# A Helical Minibinder against a Flavobacterial DUF4391 Protein

The starting design was an 80-residue minibinder whose two helices lay against a DUF4391 domain-containing protein from Flavobacteriia. All structures and outcomes described here were computed, and none rests on a binding measurement.

Target sequence: MVNELLSKSLKLPSQCWVKQKLPKTFFKRNFELTISEKKFLDEGNIIQQMEVTALVNVETSNISTFKDEYVTYEEIIFITVQTTHEQFDRQKNKIVDFIHKFIPNPTVVILHDVKQLLFSVAEKRINQNDNSKSVVEKTYISKSISFENQDNATSKFLDELSFEKANKINLFNYYQHFIQCCIGLQTAQINGTFVARPYQRSKEDAYVMEEIETLKYSIAALENQAKKETQLTEMVFINTEINKHRSKIEELTNKLSK

Starting binder sequence: MDEDELKKLRKELFRLRRNQITNFVALDRLQEKIKDKSDDDDDGDGDDDDDPFDIENVISKLRKRDKRYEEIVKRVKKLR

The first helix made most of the contacts. Binder Arg10, Leu13, Phe14 and Arg17 met the target segment from Asp130 to Lys133, with Phe14 also reaching target Pro104 and Ile126. Binder Arg18 and Thr22 engaged target Glu74 and Glu75, respectively. Further along, binder Ile21, Phe24 and Val25 covered a nonpolar patch that included target Val18, Leu22, Phe26, Val52, Leu55 and Ile77. From the second helix, Tyr69 hydrogen-bonded to the backbone of target Asn30, and Lys77 formed a salt bridge with target Glu32.

Each design was made from the incumbent, the best design up to that point, and judged against it.

## K61E

K61E was predicted to stabilize the complex. Neither lysine nor glutamate at this position in the second helix kept a steady contact with the target, so the interface offered no explanation. Reversing the charge may have helped indirectly, within a lysine- and arginine-rich helix. The design became the incumbent.

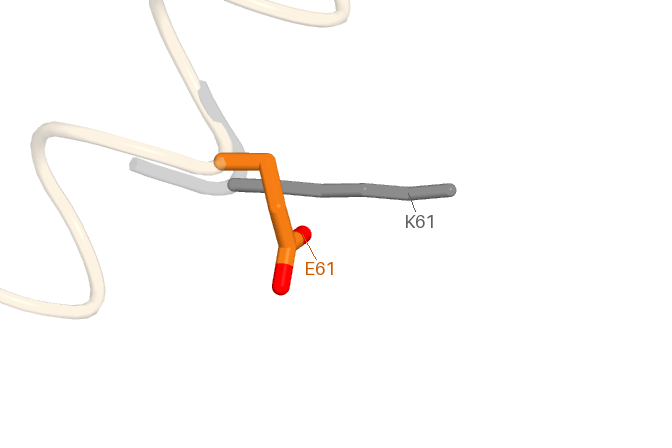
K61E, with no target residue near enough to draw; in the close-ups, the old side chain is gray, the new one orange and target residues blue. These views use one predicted model apiece and draw its polar contacts as dashes; the discussion ignores those that don't recur across predictions.

## K11P

With K11P, predicted affinity was higher. Lys11, in the first helix, had only grazed target Asn131, whereas proline settled against it. A compact, rigid ring may have suited this loop better than a mobile lysine, although proline usually strains a helix and the contact may not be the whole explanation. The edit was carried forward.

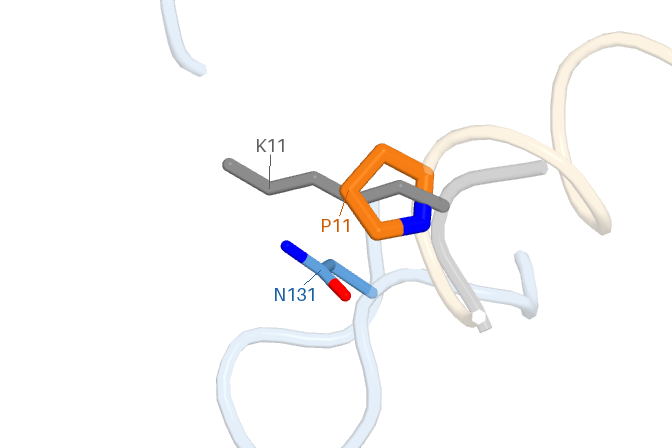
K11P beside target Asn131.

## R10L/R80K

Together, R10L and R80K were predicted to destabilize the complex greatly, and no reliable binding arrangement emerged. Arg10 had rested against target Asp130, Asn131 and Ser132, forming a salt bridge to the aspartate that leucine cannot make. Arg80, at the binder's C-terminus, had sat near the like charge of target Lys133. Removing the salt bridge was a plausible cause, but the edits were not separated. Both were discarded.

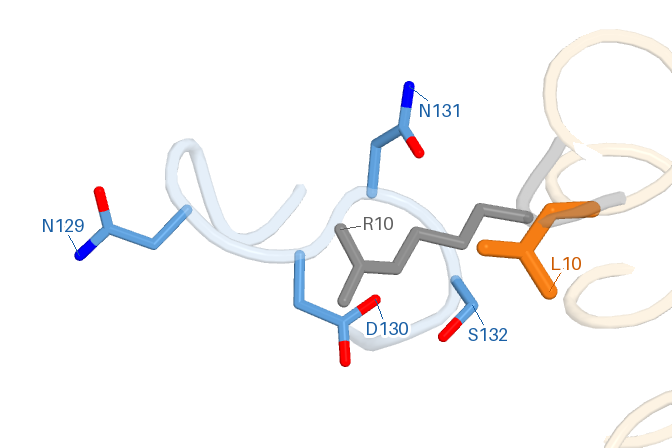
R10L, laid onto the earlier design's pose, with target Asn129, Asp130, Asn131 and Ser132.

## T22R

T22R left predicted affinity essentially unchanged. Thr22, in the first helix, had hydrogen-bonded to target Glu75. Arginine lay against the same glutamate without forming a salt bridge, a reminder that neighboring opposite charges do not necessarily pair. The incumbent kept its threonine.

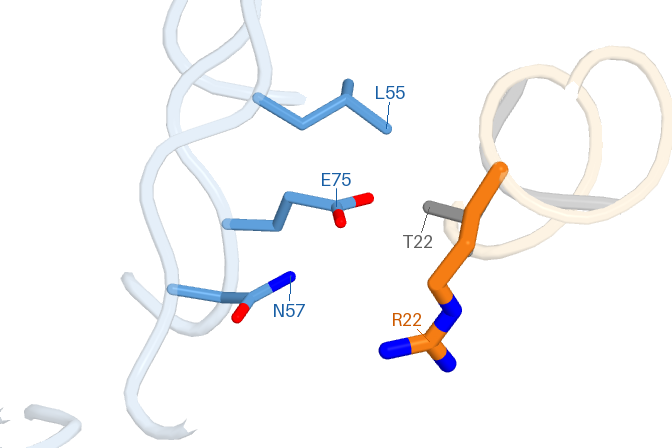
T22R with target Leu55, Asn57 and Glu75.

## R10F

Predicted affinity was far lower with R10F, and the binder could no longer be placed with confidence. This time the loss belonged to position 10 alone. Phenylalanine is rigid and offers no polar group to target Asp130, so it was probably a poor match for the polar loop that arginine had engaged. Arg10 was retained.

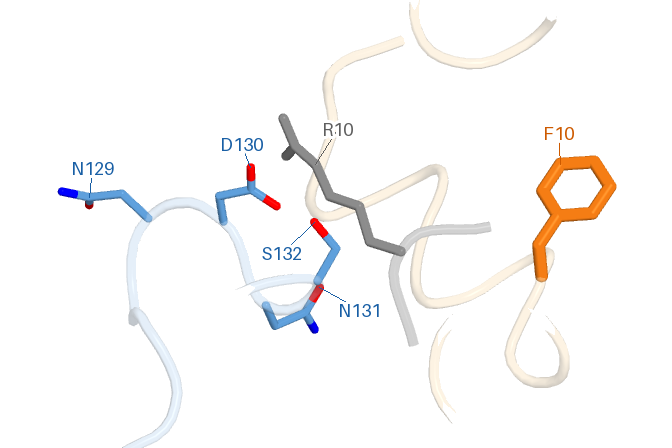
R10F, laid onto the earlier design's pose, with target Asn129, Asp130, Asn131 and Ser132.

## F14S/I21L

The pair F14S/I21L was predicted to destabilize the complex severely, leaving its geometry uncertain. Binder Phe14 had lain across target Ile126, Ser132, Lys133 and Ser134, while Ile21 had nestled among target Leu22, Phe26, Val52 and Ile77. Serine removed the aromatic surface, and leucine moved the branch point of a side chain in the nonpolar patch. Either could have been responsible, and neither was kept.

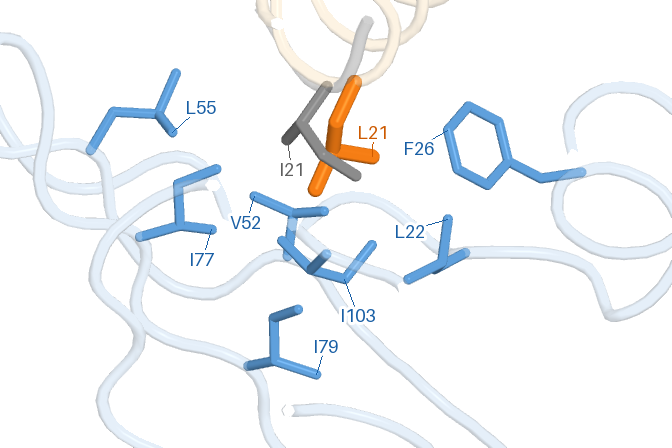
I21L with target Leu22, Phe26, Val52, Leu55, Ile77, Ile79 and Ile103.

## K77L

K77L lowered predicted affinity sharply. Leucine, near the end of the second helix, still touched target Glu32 but could not reproduce the lysine's salt bridge. The result suggested that this carboxylate needed a positive partner and that nonpolar contact was a poor substitute. Lys77 stayed.

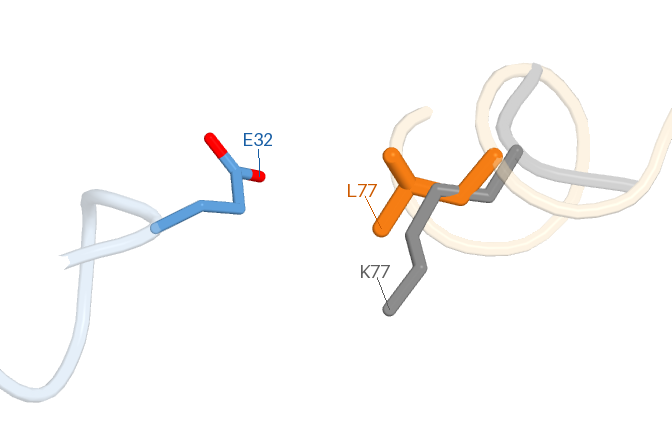
K77L beside target Glu32.

## F14L

F14L was predicted to destabilize the complex strongly, and no dependable pose was found. Leucine preserved the hydrophobic character of Phe14 but lacked the broad, flat face that had spanned target Ile126 and Ser132 through Ser134. Ring size and shape therefore seemed to matter, and the serine tried earlier had lacked them too. The incumbent stood.

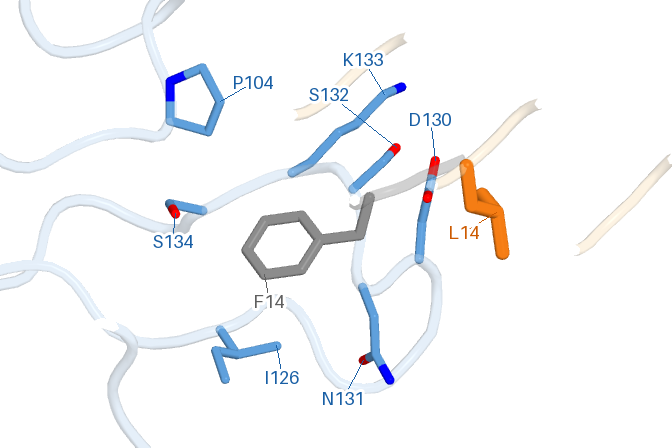
F14L with target Pro104, Ile126, Asp130, Asn131, Ser132, Lys133 and Ser134.

## E70Q/V73F

Predicted affinity was higher for E70Q/V73F. In the second helix, Glu70 had only brushed target Arg29, and Val73 had scarcely reached target Glu32. Gln70 now lay against that arginine and hydrogen-bonded to target Asn30, while the larger Phe73 extended over target Asn30, Phe31 and Glu32.

Neighboring contacts shifted as well. Binder Arg17 met target Phe31, and binder Asp66 formed a salt bridge with target Arg29. Target Glu32 lost its salt bridge to binder Lys77 but gained one to Arg80, so it still had a positive partner. Fuller coverage of this stretch of the target probably explained the gain, although neither edit could be credited alone. Both entered the incumbent.

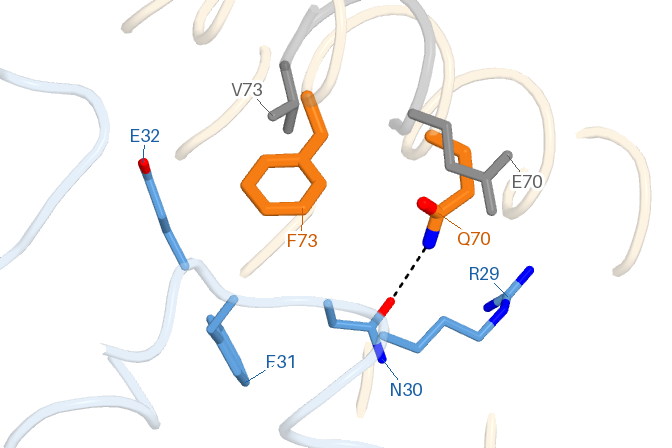
V73F and E70Q with target Arg29, Asn30, Phe31 and Glu32.

## R10Q/R18K

R10Q/R18K was predicted to leave the complex about as stable as before. Gln10 stayed against target Asp130, Asn131 and Ser132, replacing the salt bridge with a hydrogen bond to Asp130 and adding a backbone-to-backbone bond with Ser132. Binder Arg80 picked up a salt bridge to Asp130. Lys18, in the first helix, preserved the arginine's salt bridge with target Glu74 and its backbone hydrogen bond to target Asn105. The polar contacts had largely been kept or replaced, and the incumbent remained.

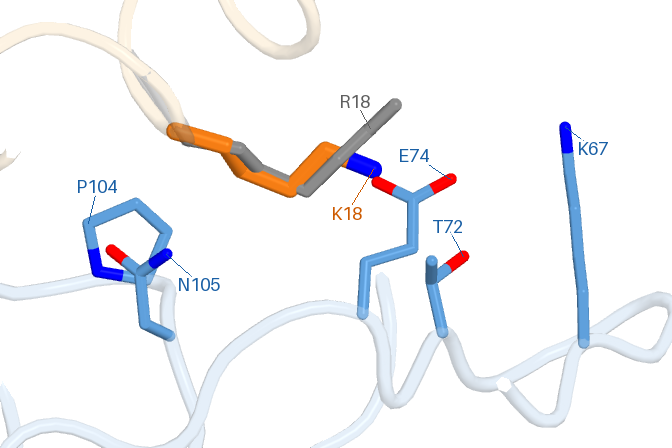
R18K with target Lys67, Thr72, Glu74, Pro104 and Asn105.

## R10Q

On its own, R10Q made no appreciable difference to predicted affinity. Glutamine again hydrogen-bonded to target Asp130 and, backbone to backbone, to Ser132, while binder Arg80 supplied the salt bridge. Position 10 thus did not need a charge in this design. Set beside the leucine and phenylalanine variants, the result suggested a need for a flexible, polar side chain able to reach Asp130. The edit was not adopted.

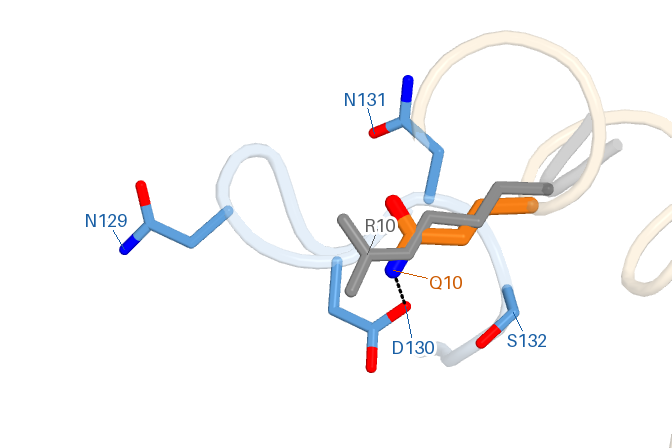
R10Q with target Asn129, Asp130, Asn131 and Ser132.

## R10H/D28N

For R10H/D28N, predicted affinity was much lower, and the binder's position became uncertain. Histidine is polar, but its shorter, stiffer side chain may not have reached target Asp130 as arginine and glutamine had. Asp28, in the first helix, had rested against target Gln20, and asparagine removed its charge with little change in shape. Position 10 was the likelier culprit given its earlier sensitivity, though the pair could not prove it. Both edits were dropped.

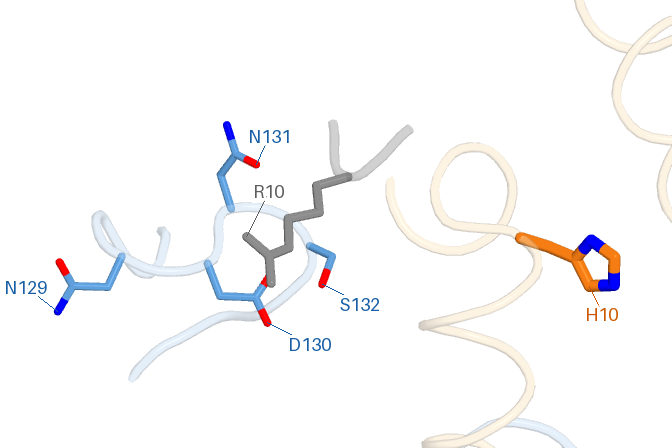
R10H, laid onto the earlier design's pose, with target Asn129, Asp130, Asn131 and Ser132.

## D28M

D28M was predicted neither to stabilize nor to destabilize the complex noticeably. Methionine leaned on target Gln20 much as aspartate had. A negative charge at binder position 28 therefore appeared dispensable, which strengthened the suspicion of histidine in the preceding design. Asp28 was left in place.

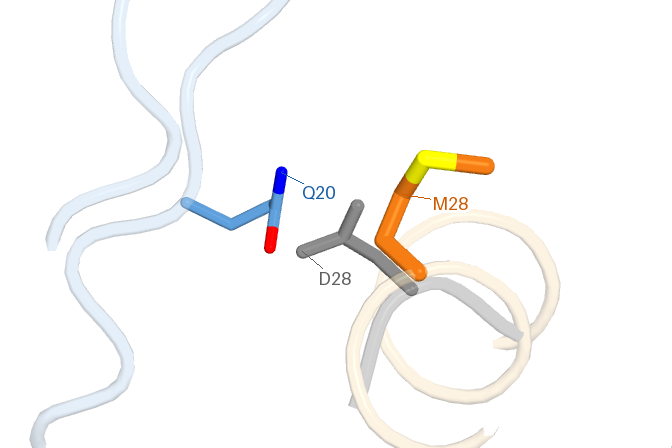
D28M beside target Gln20.

## F14Y

Predicted affinity held steady with F14Y. Tyrosine covered the same target residues as the incumbent's phenylalanine: Pro104, Ile126, Ser132, Lys133 and Ser134. Its hydroxyl added no hydrogen bond to the target. In contrast to leucine and serine, it preserved the aromatic ring, which appeared to be what this surface required. The incumbent kept Phe14.

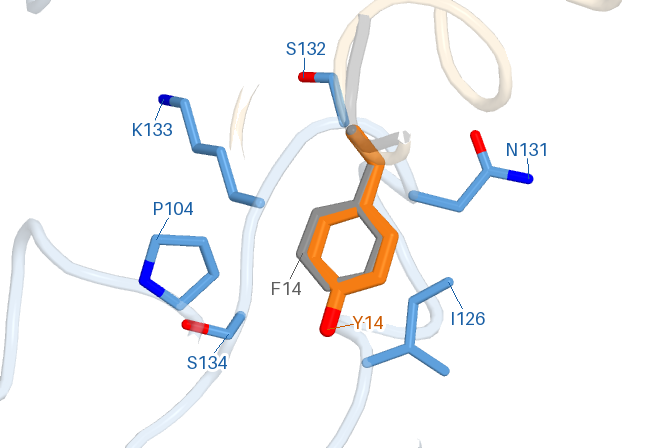
F14Y with target Pro104, Ile126, Asn131, Ser132, Lys133 and Ser134.

## R18K

R18K alone gave about the same predicted affinity as the incumbent. Lysine maintained the links to target Glu74, Pro104 and Asn105. It gave up contact with target Thr72 but also avoided the nearby positive charge of target Lys67. Binder Arg17 gained contact with target Pro104, and binder Ile21 traded target Leu22 for Ile103. These small exchanges may have canceled out, and the edit was set aside.

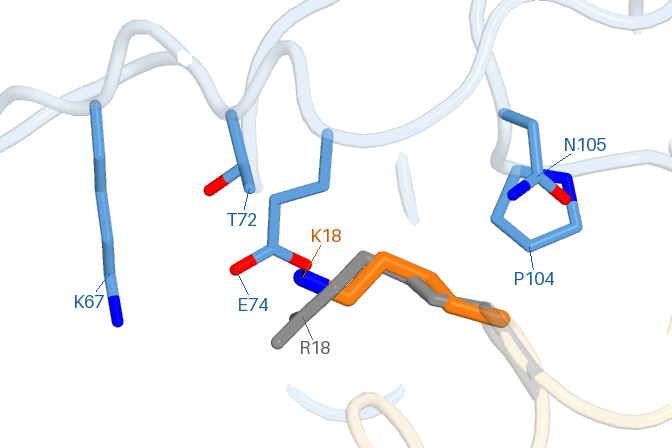
R18K with target Lys67, Thr72, Glu74, Pro104 and Asn105.

## T22R

Tried again on the current incumbent, T22R was still neutral for the predicted stability of the complex. As before, a hydrogen bond to target Glu75 gave way to simple contact. The repetition suggested that this bond contributed little, or that the larger side chain made up for it. Thr22 stayed.

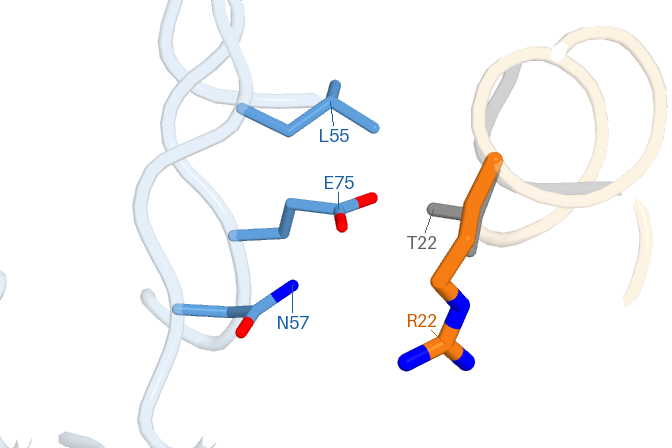
T22R with target Leu55, Asn57 and Glu75.

## R18K/I21T

The combination R18K/I21T was predicted to destabilize the complex markedly, with no well-defined pose. Because R18K had been tolerated alone, I21T was the probable cause. Threonine is branched like isoleucine but smaller, and it would bring a hydroxyl among target Leu22, Phe26, Val52 and Ile77, whose side chains offer no hydrogen-bonding partner. The design was not retained.

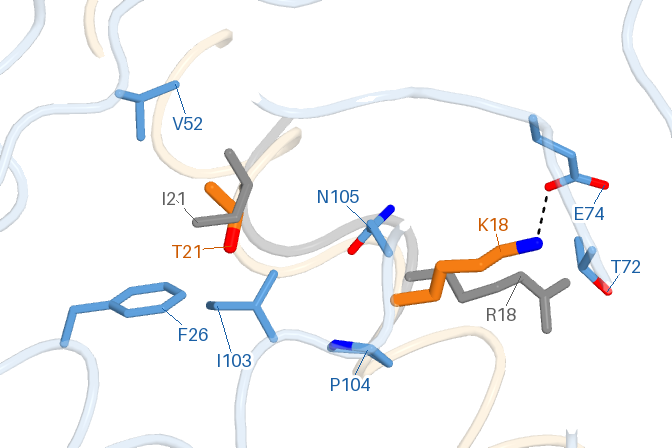
R18K and I21T with target Phe26, Val52, Thr72, Glu74, Ile103, Pro104 and Asn105.

## R17Q/R18L

With R17Q/R18L, predicted affinity barely moved. Gln17 lost the arginine's hydrogen bond to the backbone of target Ser132, but kept contact with target Phe31 and added Pro104. Leu18 lay against target Thr72, Pro104 and Asn105 and retained the backbone bond to Asn105. The salt bridge with target Glu74 disappeared, as did the like-charge approach to target Lys67. New nonpolar contact and reduced repulsion may have offset the losses. The incumbent was unchanged.

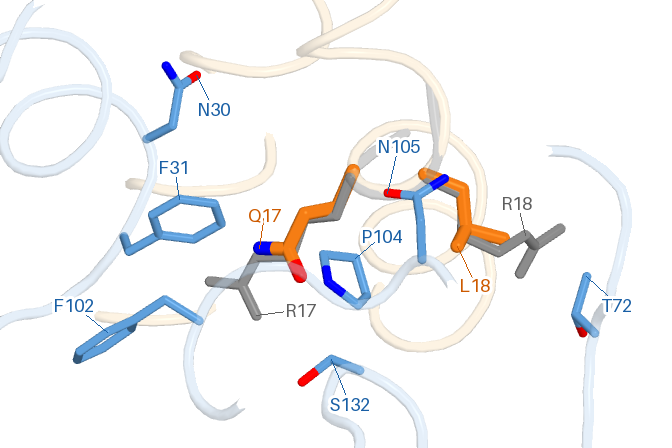
R18L and R17Q with target Asn30, Phe31, Thr72, Phe102, Pro104, Asn105 and Ser132.

## The final design

The best design overall carried K11P/K61E/E70Q/V73F. Its predicted affinity was far higher than that of the starting design, and its interface was modelled with confidence.

Final binder sequence: MDEDELKKLRPELFRLRRNQITNFVALDRLQEKIKDKSDDDDDGDGDDDDDPFDIENVISELRKRDKRYQEIFKRVKKLR

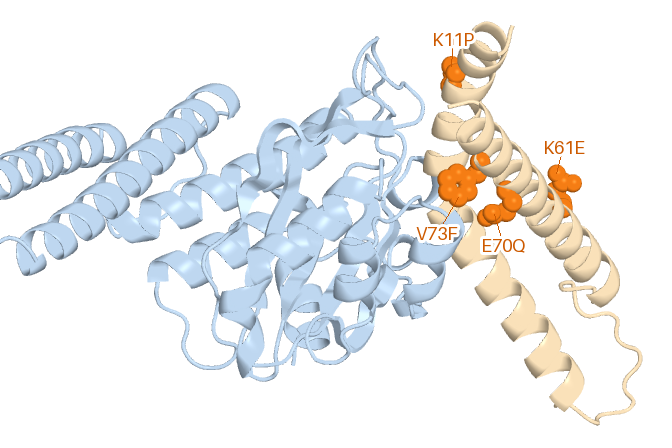
The final complex, with the target in pale blue, the binder in pale orange and side chains that differ from the start as orange spheres.

## What the target wants from a binder

The predictions favored a first helix anchored at binder positions 10, 14 and 21. Position 10 suited a flexible polar residue, arginine or glutamine, bonded to target Asp130. Position 14 called for an aromatic ring, phenylalanine or tyrosine, over target Ile126 and its neighbors. Position 21 was best left as isoleucine in the nonpolar patch, alongside binder Phe24 and Val25, although it was never edited alone.

On the second helix, the predictions favored Gln70 and Phe73 together against target Arg29 through Glu32, with a positive partner for Glu32 from binder Lys77 or Arg80. Binder Pro11 and Glu61 were also preferred, for less evident reasons. Positions 17, 18, 22 and 28 accepted certain substitutions without predicted gain.

The predictions argued against phenylalanine at position 10, leucine at 14 and, in the context tested, leucine at 77. On the less direct evidence of paired edits, they also disfavored leucine or histidine at 10, serine at 14 and threonine at 21.